The target is the hydroxyphenylacetyl-CoA thioesterase PaaI from the Terrabacteria group, possibly a single domain of it, and the binder is a nanobody.

Target sequence: MQHLGMRLVDATLGAATVEMTVTDDMLNFHGTANGGAVFALADVAFAVASNSHGVPAVGVQMTISYMAPAGAGDRLVATAMEERRTRRLAWYRIEVRRDETLLALAHGLVYRMEADLPKEVRPDAATKPREKGGSR

Starting nanobody: EVQLLESGGGLVQPGGSLRLSCAASGRDFFIPRMAWFRQAPGKERELVSEIIWVGGTKYADSVKGRFTISRDNSKNTLYLQMNSLKPEDTAVYYCNAYVVIGSGLDEYWGQGTLVTVSS

In silico complex, binder last:
């Protein structure tokens, strides 16, 4: 399976930088990068940043605004930055840039799948397996 | 796909040492968290130690001070240095990882490596 040619540049707690070069396969009818490819780059940066704490995090919502077109051969860089994190929720800002130019701005929300608090164990009941998150 | 391959298990006398390794292979992935679990015969699998990408670690009380977890992010390889081994450390040791592939997150397990601590 071919991937979009994305490369992880850096990952720290709550932050990630991912790059991608626009290929001909990513172009729309007008000869510019389709919004789906730009969104996918933002989404990868979001996934790396939100999972960087080692707590499984699943995307709940992501919105994107497209601000300028990209052409074949352009090197796009997505930077995801955590704006706030609670036990169960975290919010991210994702910027997609070509050099200094902001091509897209996204915001993402994840649900964090921390282990449940200990529950009272009754002698006659089996403890149900905890569900582990895995969603896109 | 990502595959986890453990190595370094074996037979050792009480008080001895072993070093386990787990290599993650595949393409285009990020591993936010890796861990060692163990399962002794007739017992449930239990967490031994875990480490996140930036190096933060946690240990089960039974191994603190004796075991050291580490990772090499450039090789996507997990290590467990086990010192002062005791018979109760006898178990199959499993590598575990949360892995981001693209924008998806999945959990992976290795096949296990046997550690036997016996006179």
């Amino acid at each position: 399976m071919q991937h979009l040619g994305m490369r992880l540049v850096d990952a720290t707690l709550g932050a990630a930088t991912v790059e991608m070069t626009v290929t001909d396969d990513m172009l729309n009818f007008h000869g510019t990068a389709n919004g789906g490819a730009v969104f996918a780059l933002a989404d990868v940066a979001f996934a790396v940043a939100s999972n960087s704490h080692g707590v499984p995090a699943v995307g709940v919502q992501m919105t994107i605004s497209y601000m300028a077109p990209a052409g074949a051969g352009d090197r796009l860089v997505a930077t995801a930055m955590e704006e706030r994190r609670t036990r169960r929720l975290a919010w991210y800002r994702i910027e997609v840039r070509r050099d200094e130019t902001l091509l897209a701005l996204a915001h993402g929300l994840v649900y964090r799948m921390e282990a449940d608090l200990p529950k009272e164990v009754r002698p006659d009941a089996a403890t149900k397996p905890r569900e582990k998150g895995g969603s896109r | 796909e990502v595959q986890l391959l453990e190595s370094g298990g074996g037979l050792v006398q009480p008080g001895g040492s072993l070093r386990l390794s787990c290599a993650a292979s595949g393409r285009d992935f990020f591993i936010p968290r890796m861990a060692w679990f163990r399962q002794a015969p007739g017992k449930e699998r239990e967490l031994v130690s875990e480490i996140i990408w930036v190096g933060g670690t946690k240990y089960a009380d039974s191994v603190k001070g004796r075991f050291t977890i580490s990772r090499d992010n450039s090789k996507n390889t997990l290590y467990l240095q086990m010192n002062s081994l005791k018979p109760e450390d006898t178990a199959v040791y499993y590598c575990n990882a949360y892995v981001v592939i693209g924008s998806g997150l999945d959990e992976y397990w290795g096949q296990g490596t046997l550690v036997t601590v016996s006179s």

Residues are numbered sequentially along each chain, not by an antibody scheme. All structures and binding effects here are computed estimates that only experiments could confirm.

The starting design sits across a target helix and the neighbouring strands and loops. In CDR1, F30 rests on target L8, A11, V48 and S52, and P32 on target N51. In CDR2, I52, W53 and V54 cover target H53, A11, T12 and L13. CDR3 meets target D43, N51 and P56. Each candidate is made from and compared with the parent, the best design so far.

## Candidate 1: S103→L

S103 in CDR3 hydrogen-bonds to D43 on the target helix. What happens with leucine there?

Result: Predicted binding is much weaker, and no reliable pose emerges. Leucine cannot make the hydrogen bond and probably crowds the carboxylate with a nonpolar group.

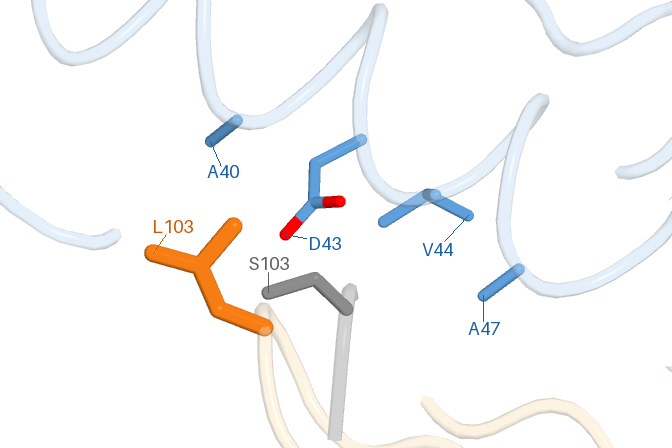
S103→L near target D43, V44 and A47, with the old side chain gray, the new one orange and target residues blue. In every panel, a dashed line is a polar contact in that particular model; some don't hold up in repeat predictions, and the text doesn't count them.

## Candidate 2: R33→I

R33 in CDR1 lies against G54 in a target loop. How does isoleucine compare?

Result: The mutation is predicted to be deleterious. I33 touches target G54, V55 and P56, but the binder shifts: F30 leaves target A11 and S52, and W53 loses its hydrogen bond to the target A11 backbone. Those losses may outweigh the local gain.

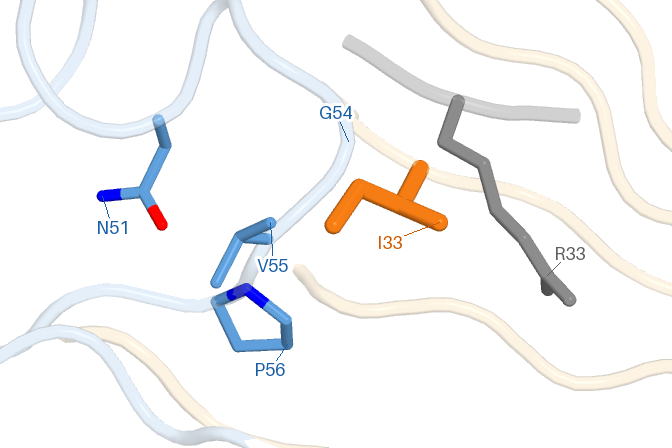
R33→I beside target G54, V55 and P56.

## Candidate 3: G56→E

G56 in CDR2 makes no lasting contact with the target. Does a glutamate matter here?

Result: This candidate is expected to be a stronger binder and becomes the parent. The pose shifts, but E56 only grazes target L13, so contacts do not explain the gain.

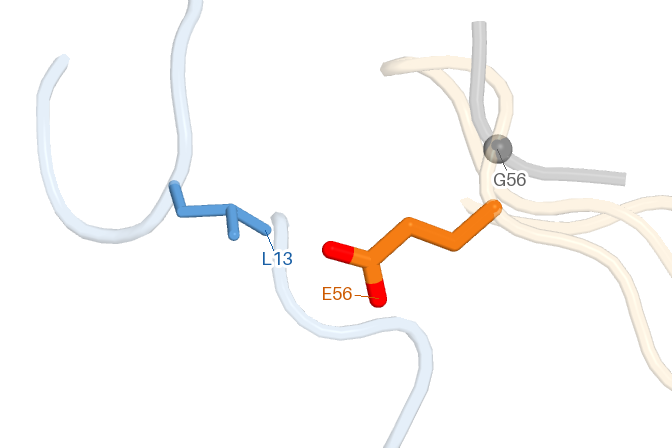
G56→E near target L13.

## Candidate 4: L105→R

L105 in CDR3 rests on target N51 and P56. What does arginine do in its place?

Result: The predicted effect is strongly negative. R105 moves to target V58, while binder Y98 forms hydrogen bonds to target N51 and the A57 backbone. A long, charged side chain probably fits the original pocket poorly.

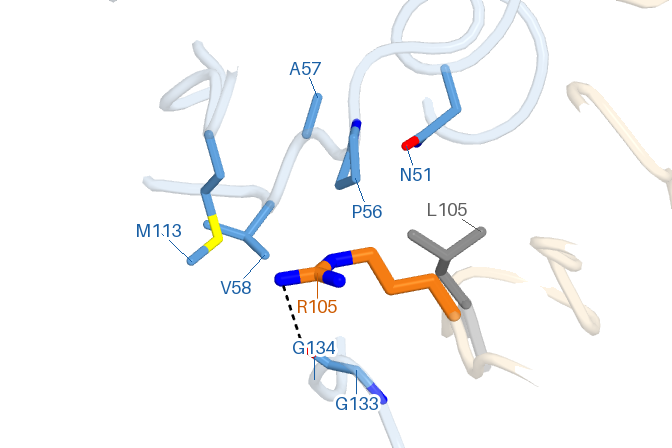
L105→R with target N51, P56, A57 and V58.

## Candidate 5: D106→P

In the parent, D106 of CDR3 hydrogen-bonds to the backbone of target G133. How does proline fare?

Result: Predicted binding is weaker. P106 has no stable contact, and S103 loses its bond to target D43. Proline's constrained backbone may reshape CDR3.

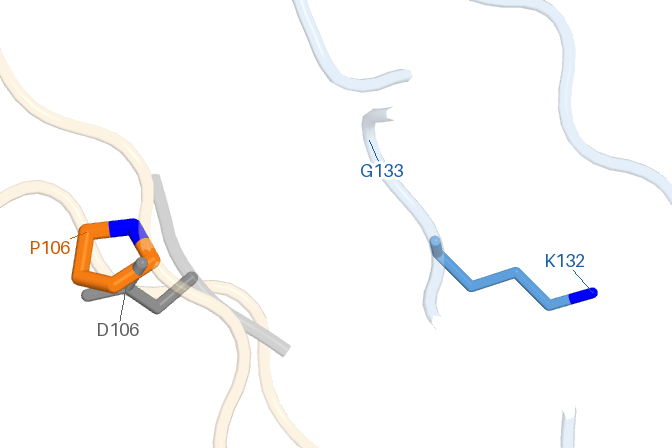
D106→P near target K132 and G133.

## Candidate 6: V54→A/V100→I

V54 in CDR2 covers target T12 and L13, and V100 in CDR3 touches target N51. What if one shrinks and the other grows?

Result: The pair is predicted to be deleterious. A54 keeps only target L13, while I100 adds target A47 and V48, and the pose shifts. Lost packing or crowding at the helix could be responsible; neither mutation is tested alone.

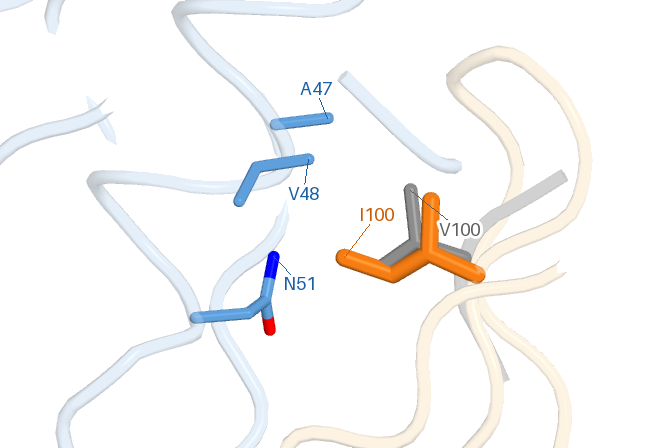
V100→I beside target A47, V48 and N51.

## Candidate 7: F30→R

F30 in CDR1 sits on target L8, A11 and V48. What follows from swapping its ring for arginine?

Result: The candidate is expected to be a far weaker binder, and its placement is uncertain. This nonpolar patch likely suits an aromatic ring and offers a charge no partner.

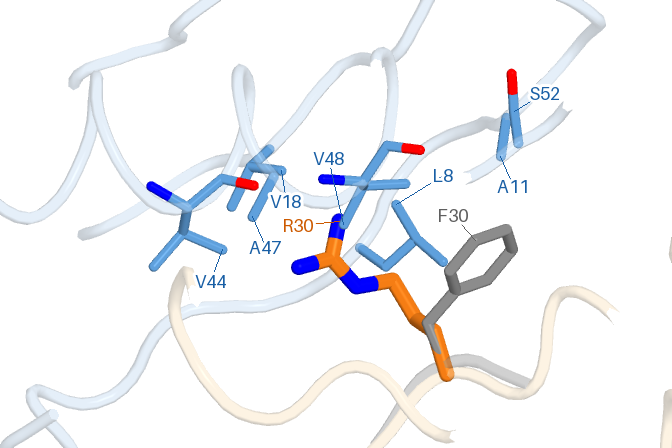
F30→R, with the variant laid onto the parent's pose, near target L8, A11 and V48.

## Candidate 8: S103→T

Binder S103 hydrogen-bonds to target D43. How does threonine, with a hydroxyl and an extra methyl, behave?

Result: The predicted effect is negative. T103 touches target D43, V44 and A47 but lacks the hydrogen bond. Together with the leucine result, this suggests that extra bulk interferes with a small, well-aimed donor.

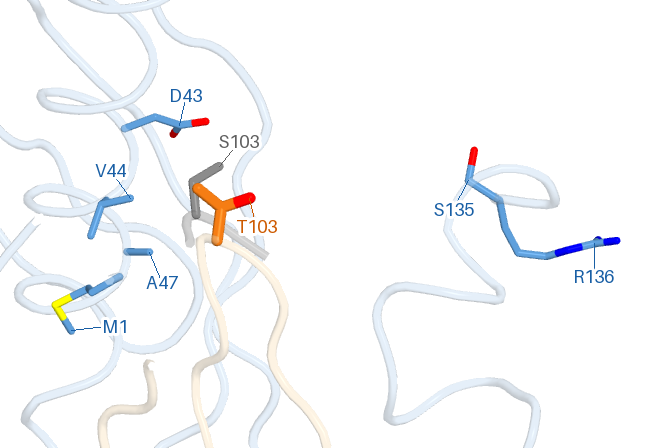
S103→T beside target D43, V44 and A47.

## Candidate 9: P32→L/E107→L

P32 in CDR1 leans on target N51, while E107 in CDR3 brushes target L117 and E131. What do two leucines bring?

Result: Predicted binding is far weaker, with no dependable pose. Replacing proline may loosen CDR1 or crowd the helix, but the loss of glutamate could also contribute.

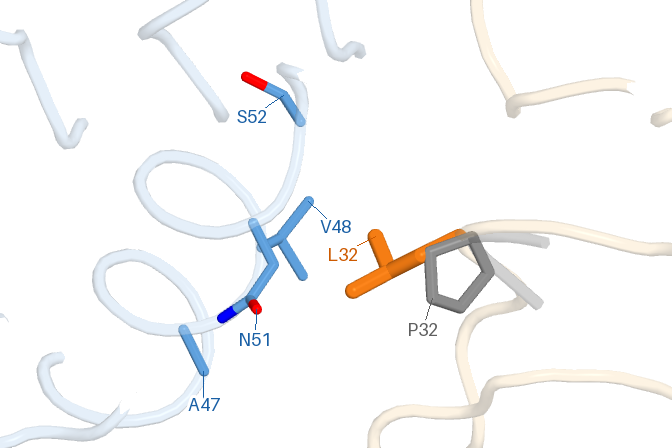
P32→L near target V48, N51 and S52.

## Candidate 10: K58→R

K58 in CDR2 has no consistent target contact. Does a different positive side chain matter?

Result: The mutation is predicted to be neutral, and the parent stays. The pose shifts, but R58 finds no lasting partner either, which probably explains the similar outcome.

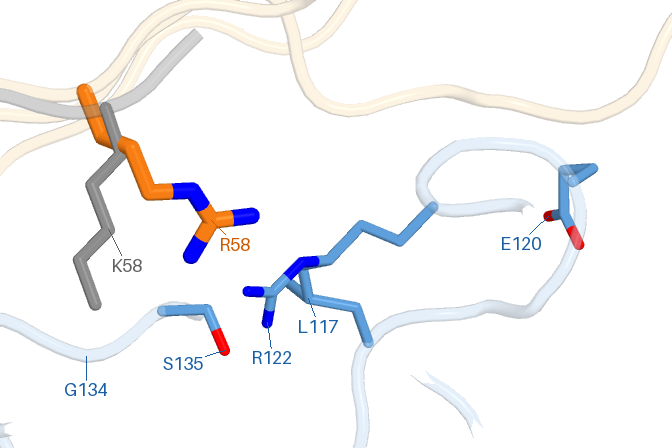
K58→R with target L117, E120 and R122.

## Candidate 11: R33→L

In the current parent, binder R33 only skims target G54. What about leucine?

Result: This candidate is expected to be a weaker binder. L33 settles against target G54, but the pose shifts and binder D28 leaves target H3. As with isoleucine, added nonpolar contact seems not to replace arginine's reach or polarity.

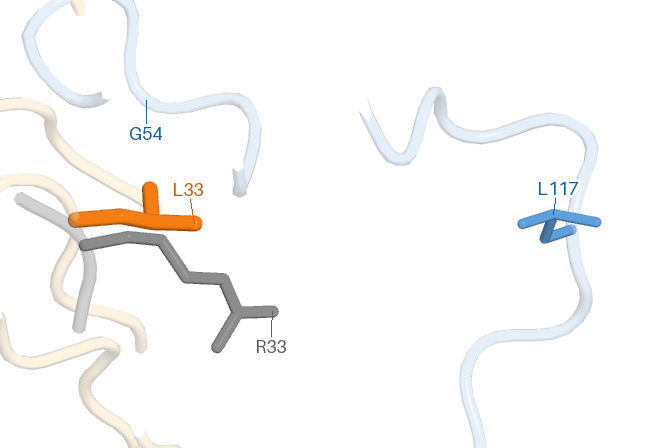
R33→L with target G54 and L117.

## Candidate 12: Y98→L/L105→V

In CDR3, Y98 touches target P56, and L105 touches target N51 and P56. What happens when both become smaller?

Result: The pair is predicted to be beneficial and is carried forward. L98 covers target G54 and P56, and V105 keeps target N51. In the shifted pose, binder R33 hydrogen-bonds to the target G54 backbone, D28 bonds to target M1, and P32 reaches target S52. Less bulk may let the binder settle closer, though neither mutation can take the credit alone.

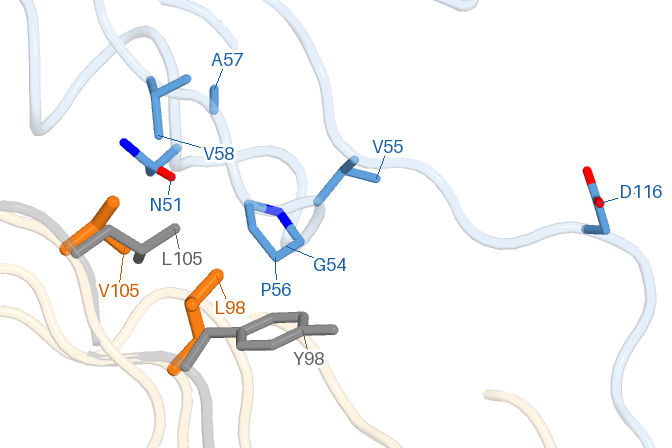
Y98→L/L105→V around target N51, G54 and P56.

## Candidate 13: D28→Q

D28 in CDR1 now lies against target M1 and Q2, hydrogen-bonding to the backbone of both. What does glutamine change?

Result: Predicted binding is stronger, making this the new parent. Q28 holds no steady contact, and W53 loses its bond to target A11, but binder F29 now packs against target H3, M6 and R7. The benefit may be indirect, with the phenylalanine ring becoming better buried.

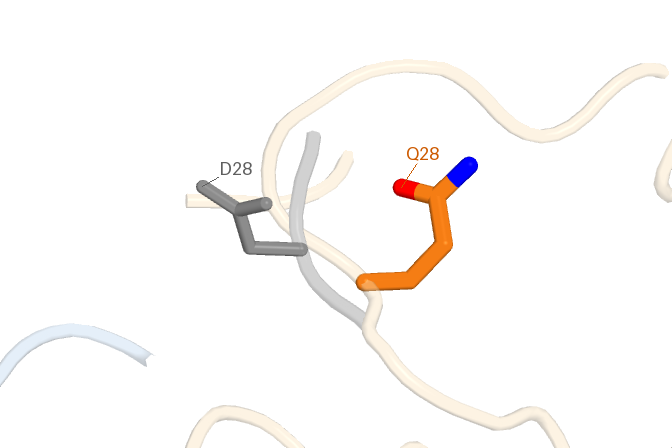
D28→Q, with the old binder laid onto the new pose and no target residue close enough to draw.

## Candidate 14: V100→S/Y108→N

In CDR3, V100 contacts target N51 and Y108 rests on target P129. How do small polar replacements perform?

Result: The predicted effect is negative. S100 loses steady contact and N108 merely brushes target R130. Binder L98 also leaves target G54, and S103 no longer packs against target D43. Reduced packing is a plausible cause, but the two effects cannot be separated.

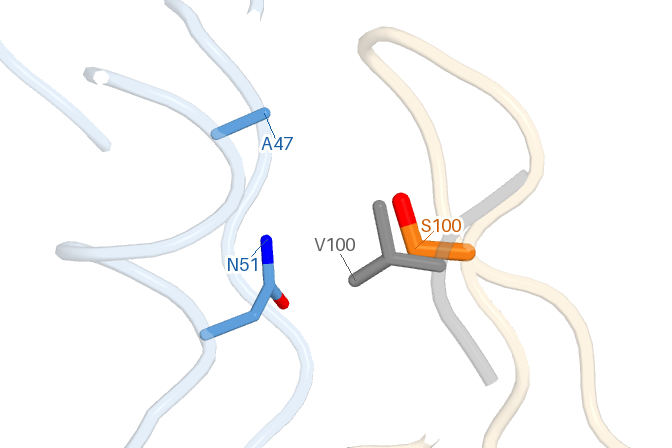
V100→S near target A47 and N51.

## Candidate 15: D106→E

D106 in CDR3 now lightly touches target R130 and K132. Does a longer acid make a difference?

Result: Predicted binding is about the same, so the parent is kept. E106 has no stable contact. The side chain here seems to contribute little, consistent with proline acting through the backbone.

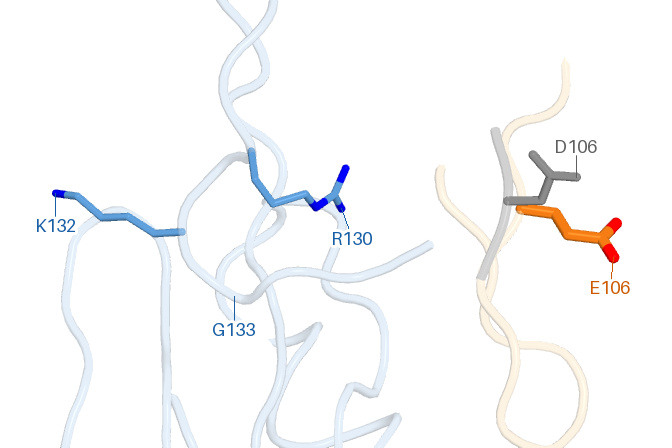
D106→E near target R130, K132 and G133.

## Candidate 16: I52→D/G102→Q

I52 in CDR2 rests on target H53, and the backbone of G102 in CDR3 hydrogen-bonds to target H3. What do aspartate and glutamine do?

Result: The candidate is expected to be a weaker binder. Q102 bonds to the target L4 backbone and touches target M6 and V44, but D52 loses target H53. Binder W53 moves off target L8, and F30 off target A11. Either mutation could drive this rearrangement of nonpolar packing.

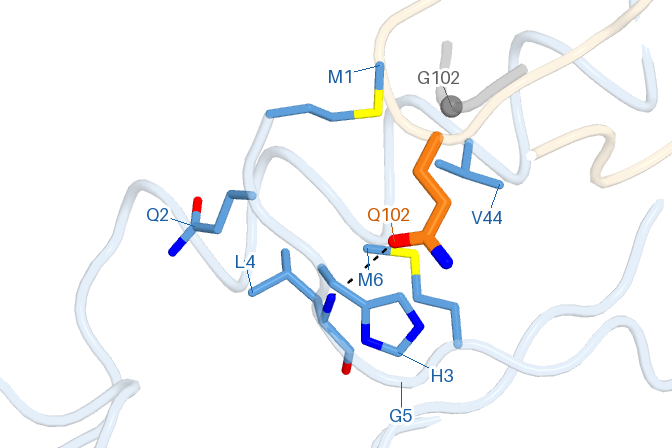
G102→Q among target H3, L4, M6 and V44.

## What the target wants

The best design is candidate 13, carrying D28→Q, G56→E, Y98→L and L105→V. Its interface is modelled with confidence, and its predicted binding is much stronger than that of the starting design.

Final nanobody: EVQLLESGGGLVQPGGSLRLSCAASGRQFFIPRMAWFRQAPGKERELVSEIIWVGETKYADSVKGRFTISRDNSKNTLYLQMNSLKPEDTAVYYCNALVVIGSGVDEYWGQGTLVTVSS

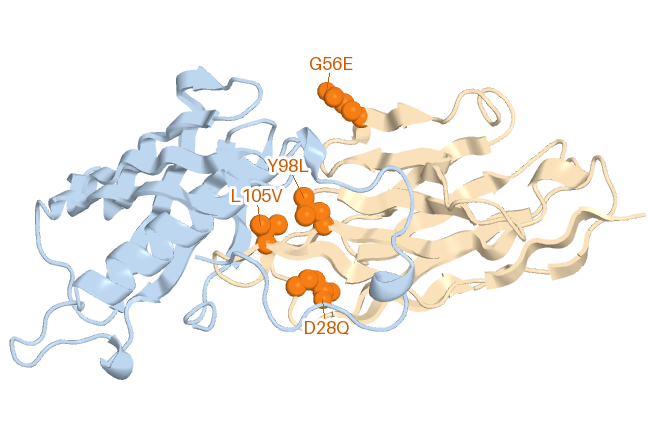
The final complex, with the target pale blue, the binder pale orange and side chains that differ from the start as orange spheres.

The predictions favor aromatic rings on the nonpolar patch around target L8 and V48. Binder F30 sits there, joined by F29, which also reaches target M6, V18 and V44. Binder W53 and V54 extend the coverage over target A11 to L13, and I52 covers target H53.

Along the helix, they favor a small hydrogen-bond donor, binder S103, facing target D43, and compact nonpolar residues, binder P32, V100 and V105, around target N51. Binder L98 and R33 suit the target loop from G54 to P56, and Y108 rests on target P129. Binder Q28 and E56 help despite little direct contact, while positions 58 and 106 tolerate conservative swaps.

The predictions argue against arginine at binder positions 30 and 105, extra bulk at 103, aliphatic replacements at 33 and proline at 106. Extra contacts at a mutated residue are not enough, since they often come with losses elsewhere in the interface.